A phenylalanine on a strand near the target's N terminus is the most distinctive residue of this site, where aromatic and aliphatic side chains from strands and helices lie close to several acidic ones. The target is a Bro-N domain-containing protein from an unclassified Ferrovum, possibly just one domain of it, and the binder is a nanobody.

Target sequence: MSNIIPFNFESHSIRVCLDETDAPWFNAKDVCGVLGYSNARKSVADHVDPEDVTKRDTLTEGGIQPTNHINESGLYALILGSNQPNAKKFKRWVNHDSTRSEGKSKTGRKSGPRT

Starting nanobody: QVQLVESGGGSVQPGESLRLSCQASGRVILIKSAAWYRQAPGKQRELVARITLNGGTTYGDSAWGRFTISRDNTRNTVYLQMTSLNVEDTAVYYCNGDLIGFGPRITKRDYWGRGTQVTVSS

Numbering is sequential along each chain and follows no antibody scheme. All structures and binding effects here are computed, and none is an experimental finding. Each step is compared with the parent sequence, the best design up to that point.

## Step 1: L30I

Predicted binding for the L30I variant seems about level with the parent sequence. In CDR1, L30 rests against target F7, V16 and F26, whereas isoleucine meets target I5 in a different pose. One hydrophobic arrangement apparently substitutes for another, and the parent stays.

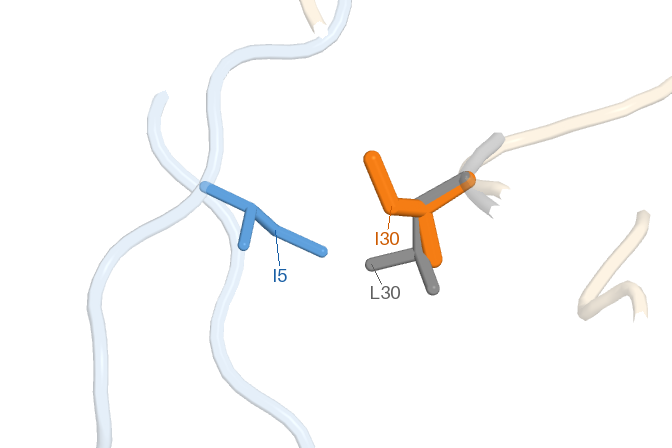
L30I beside target I5, with the old binder laid onto the new pose (old side chain gray, new one orange, target blue). Each close-up shows one of several predicted models, with close polar atoms joined by dashes; the text counts only contacts that most of the models share.

## Step 2: L30F/T52D/G101V/K108G

For L30F/T52D/G101V/K108G, computed binding is far weaker than the parent's, with no reliable docking. Of the binder residues replaced, only L30 has substantial contacts, and G101 just grazes target I79. Phenylalanine might crowd the leucine's spot, but the four effects cannot be separated.

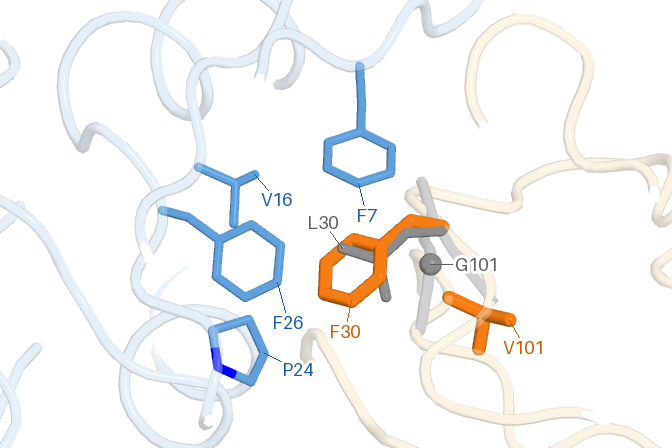
L30F and G101V laid onto the earlier pose, with target F7, V16, P24 and F26.

## Step 3: V28A

According to the prediction, V28A makes the binder worse at holding the target. Both side chains merely brush target F9, but the pose moves: binder I29 loses F9, while the backbone of binder T74 gains a hydrogen bond to target N8. Valine may help position CDR1, and it stays.

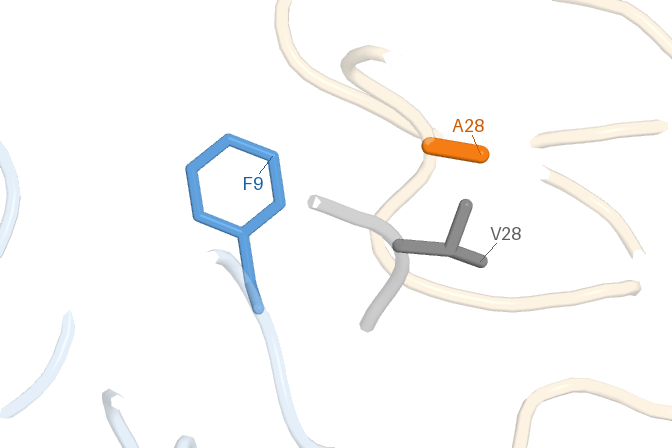
V28A beside target F9.

## Step 4: G101S

Modelled binding for G101S comes out lower than for the parent. This CDR3 glycine only skims target I79, and serine finds no lasting partner as the pose shifts. The contacts do not explain the loss, and the replacement is dropped.

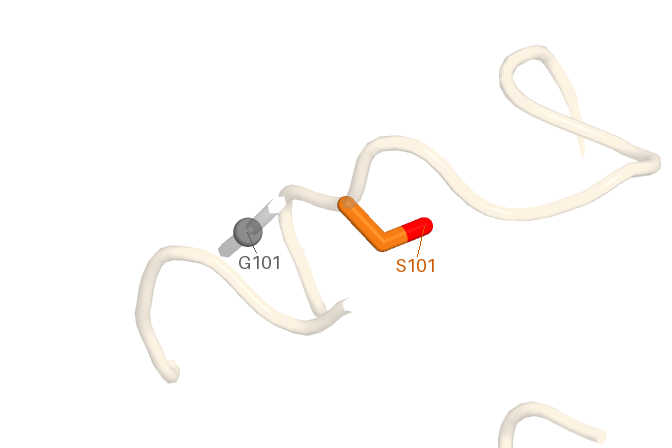
G101S, with no target residue close enough to be drawn.

## Step 5: I29T

With I29T, expected binding is much weaker than the parent's, and no dependable pose emerges. I29 in CDR1 nestles among target F9, I14, F26 and L75. Threonine keeps the branching but is smaller and carries a hydroxyl, probably a poor match for such greasy surroundings.

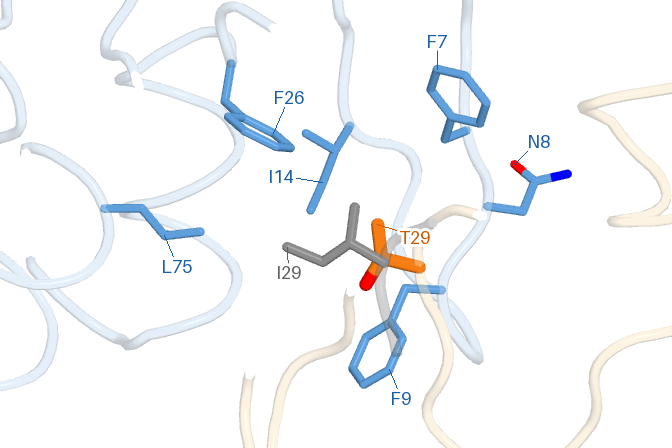
I29T with target F7, N8, F9, I14, F26 and L75.

## Step 6: R27K/R50L/N54M/R105A

The prediction has R27K/R50L/N54M/R105A holding the target far worse, without a settled pose. In the parent, R27 lies against target F9 and pairs with target E10, while N54 in CDR2 hydrogen-bonds to target D22. Binder R50 and R105 have no steady partners. Disrupting the polar contacts could matter, though no single replacement can be blamed.

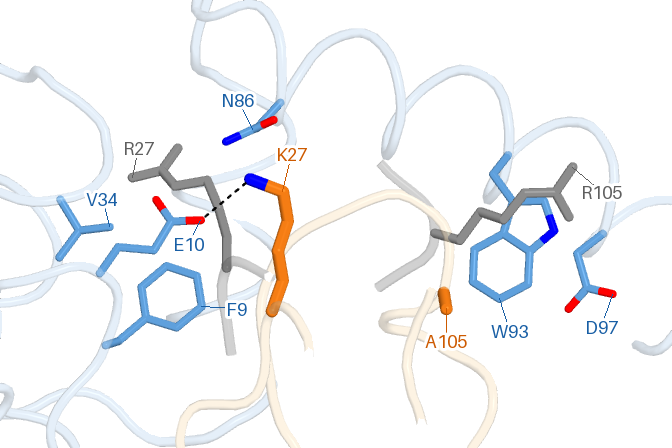
R27K and R105A with target F9, E10, V34, N86, W93 and D97.

## Step 7: I100L

Predicted binding strength for I100L falls below the parent's. I100 in CDR3 touches target F26 and E72, and leucine keeps only F26. The pose shifts, bringing framework N73 and T74 to target I5 and N8 but taking binder I29 off target F9. Side-chain shape seems to matter here, and isoleucine stays.

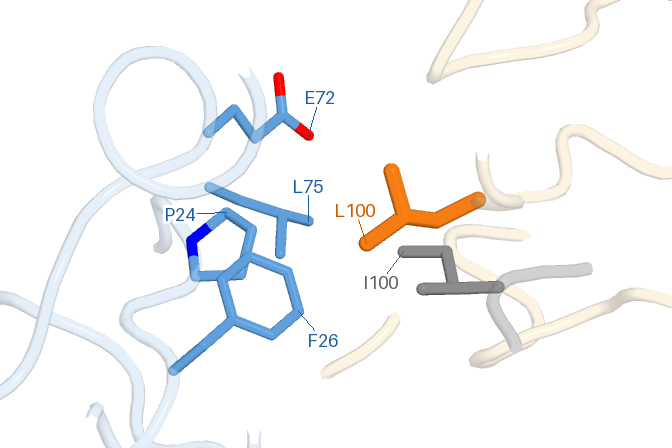
I100L with target P24, F26, E72 and L75.

## Step 8: R27E/I29F/L53I/F102R

For R27E/I29F/L53I/F102R, computed binding is far weaker, and the binder cannot be placed with confidence. Binder F102 normally sits among target F9, I14, V34, L35, L75 and I79, an unlikely home for arginine's charge. Glutamate at 27 could repel target E10, and the hydrophobic contacts of binder I29 and L53 are put at risk too. Any of these could contribute.

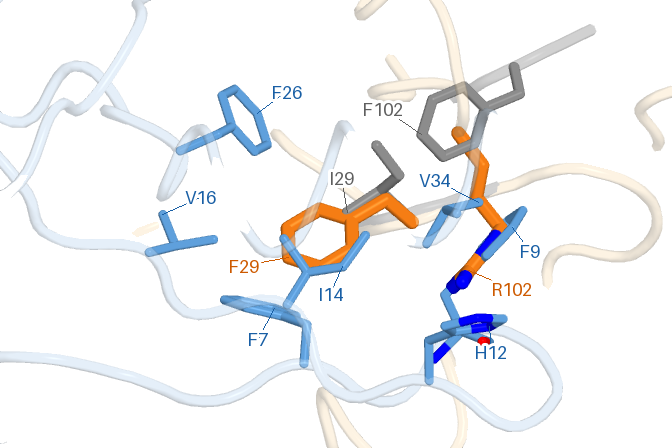
F102R and I29F laid onto the earlier pose, with target F7, F9, H12, I14, V16, F26 and V34.

## Step 9: K32S

According to the prediction, K32S leaves the binder much worse at holding the target, with no trustworthy pose. K32 in CDR1 forms a salt bridge with target E72. Serine has neither the reach nor the charge, which suggests that one or both matter on this acidic edge.

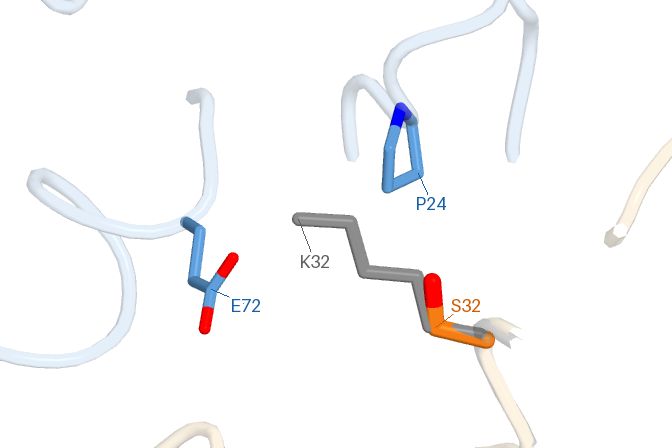
K32S laid onto the earlier pose, with target P24 and E72.

## Step 10: I29N

Modelled binding for I29N is far lower than for the parent, and docking is again uncertain. Asparagine would put an amide where isoleucine meets target F9, I14, F26 and L75. Together with the threonine result, this points to a need for a nonpolar side chain.

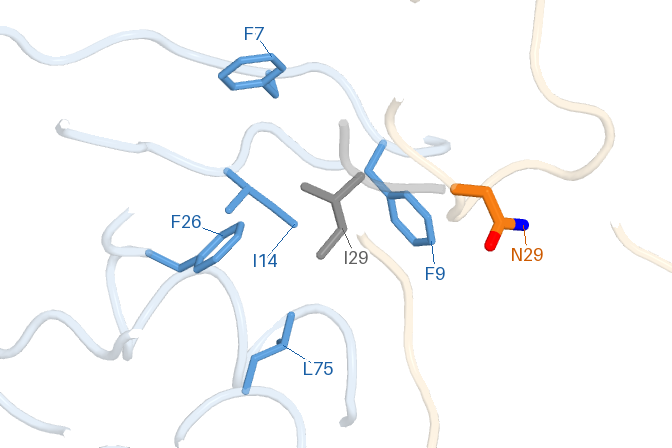
I29N laid onto the earlier pose, with target F7, F9, I14, F26 and L75.

## Step 11: R27Y

With R27Y, expected binding is stronger than the parent's. Tyrosine gives up the salt bridge to target E10, keeps target F9 and adds target F90. Binder R105 also reaches target W93, although binder I29 loses F9 and binder K32 loses target E72. Aromatic packing seems to outweigh those charge pairs, and this variant becomes the parent sequence.

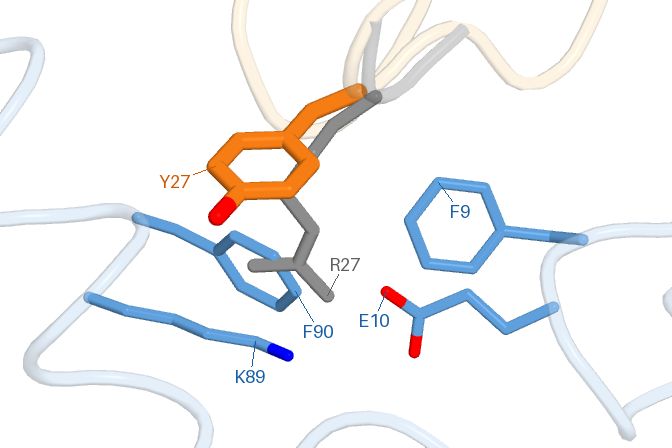
R27Y with target F9, E10, K89 and F90, the old binder laid onto the new pose.

## Step 12: I100M

The prediction makes I100M worse at holding the target. Methionine keeps isoleucine's partners, target F26 and E72, but binder F102 loses target I14 and binder R105 loses target W93. The cost may therefore arise elsewhere along CDR3, and the parent is unchanged.

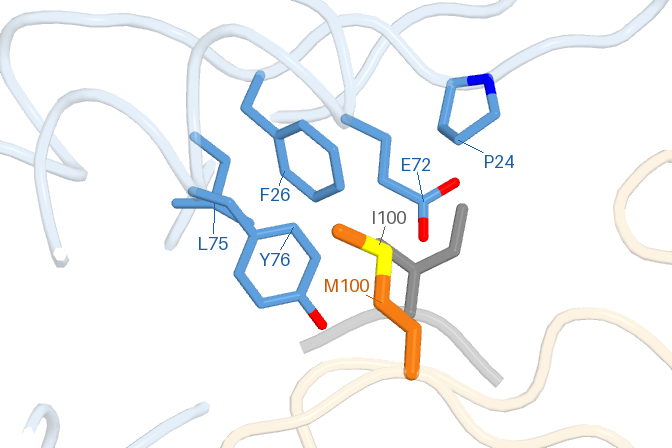
I100M with target P24, F26, E72, L75 and Y76.

## Step 13: L30G/D98N/I100M/G103S

Predicted binding for L30G/D98N/I100M/G103S is higher than for the parent. In a shifted pose, G30 only brushes target F7, while M100 spreads over target F7, P24 and F26, taking over part of the surface L30 covered. Binder S103 meets target V94, and binder position 98 still has no steady partner. Binder V2 and P104 gain target W93 and Y76, while I29 and F102 give up some packing.

Since I100M alone was predicted to hurt, methionine may need the room that glycine frees, but no variant isolates that pairing. All four replacements carry forward.

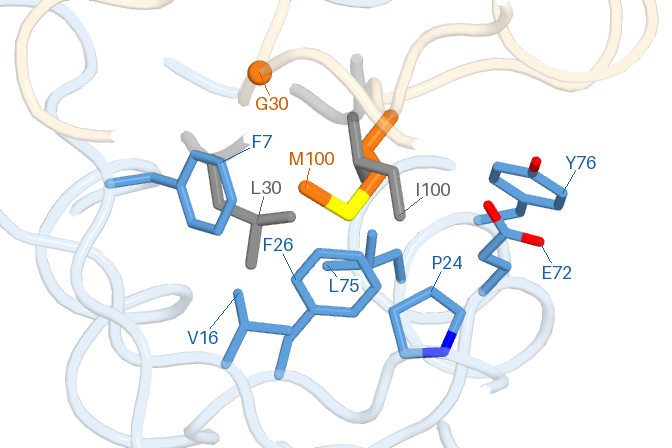
I100M and L30G with target F7, V16, P24, F26, E72, L75 and Y76.

## Step 14: G101T

For G101T, computed binding is stronger than the parent's. Like glycine, threonine only grazes target L75 and Y76. Elsewhere, binder K32 gains target L18 and a hydrogen bond to the backbone of target D22, and binder M100 gains target V16, while binder I29, L53 and N54 each give up a contact. The effect looks indirect, perhaps through loop shape, and serine's setback in an earlier parent warns against generalizing. T101 is kept.

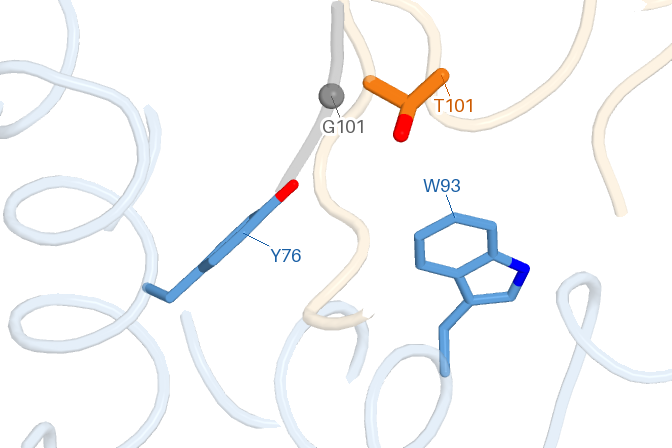
G101T with target Y76 and W93.

## Step 15: Y27R

According to the prediction, Y27R makes the binder far worse at holding the target. Tyrosine here contacts target F9, F90 and W93, whereas arginine keeps only F9 and pairs with target E10. As the pose shifts, binder V2 loses W93, and binder K32 leaves target L18 and D22 for P24 and E72. The restored salt bridges apparently cannot replace the ring, so Y27 stays.

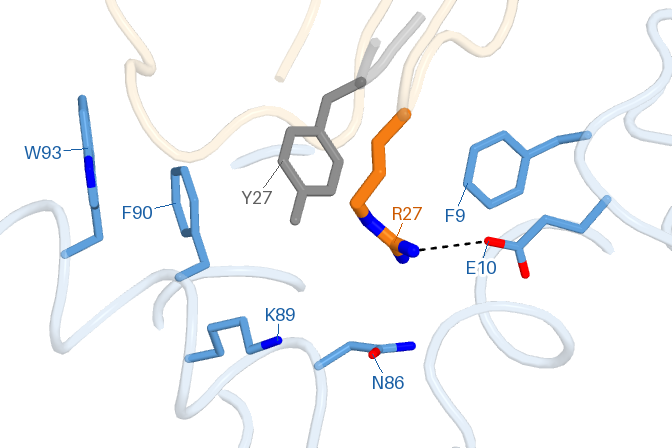
Y27R with target F9, E10, N86, K89, F90 and W93.

## Step 16: Y27P/L53K/R105L/D110N

Modelled binding for Y27P/L53K/R105L/D110N is far lower than for the parent, with no credible pose. Proline removes the ring at 27, lysine brings charge to L53's place against target I5, F7 and L18, and leucine cannot keep R105's salt bridge with target E102. Binder D110 has no steady partner. The individual costs are unknown, and none of these is kept.

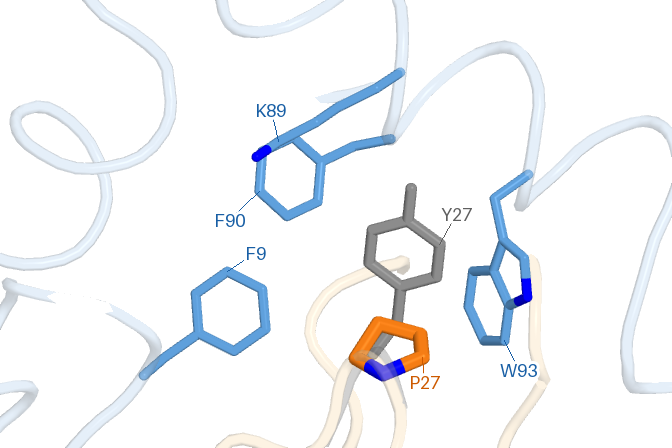
Y27P laid onto the earlier pose, with target F9, K89, F90 and W93.

## What the predictions favor

The best design is R27Y/L30G/D98N/I100M/G101T/G103S, from step 14. Its predicted binding is far better than the start's, and its interface is modelled with confidence.

Final nanobody: QVQLVESGGGSVQPGESLRLSCQASGYVIGIKSAAWYRQAPGKQRELVARITLNGGTTYGDSAWGRFTISRDNTRNTVYLQMTSLNVEDTAVYYCNGNLMTFSPRITKRDYWGRGTQVTVSS

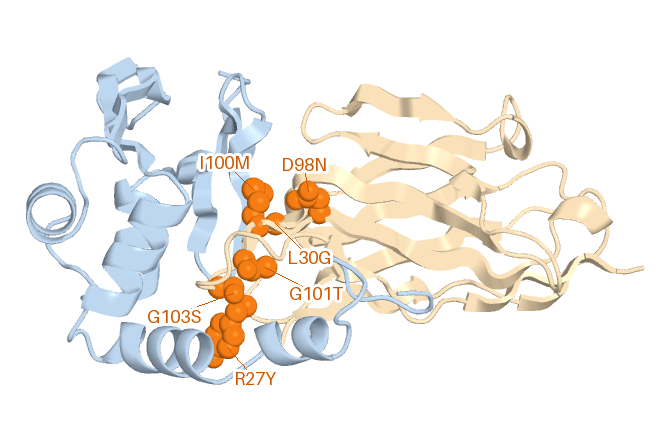
The final complex, with the target pale blue, the binder pale orange and side chains that differ from the start as orange spheres.

The predictions favor broad hydrophobic coverage. The clearest preferences are an aromatic ring at binder position 27, against target F9, F90 and W93, and a nonpolar side chain at 29, against target I14 and F26. Binder F102 occupies the patch around target V34, L75 and I79, and binder L53 covers target I5, F7 and L18, though neither was varied alone. Methionine at 100 is favored only in the combination that includes G30, and threonine at 101 helps in that setting.

Around the edge, basic side chains meet acidic ones: binder K32, R105 and R109 pair with target D22, E102 and E72, respectively. The predictions argue against shortening K32 to serine, making position 29 polar, trimming V28 to alanine, or trading the ring at 27 for a salt bridge.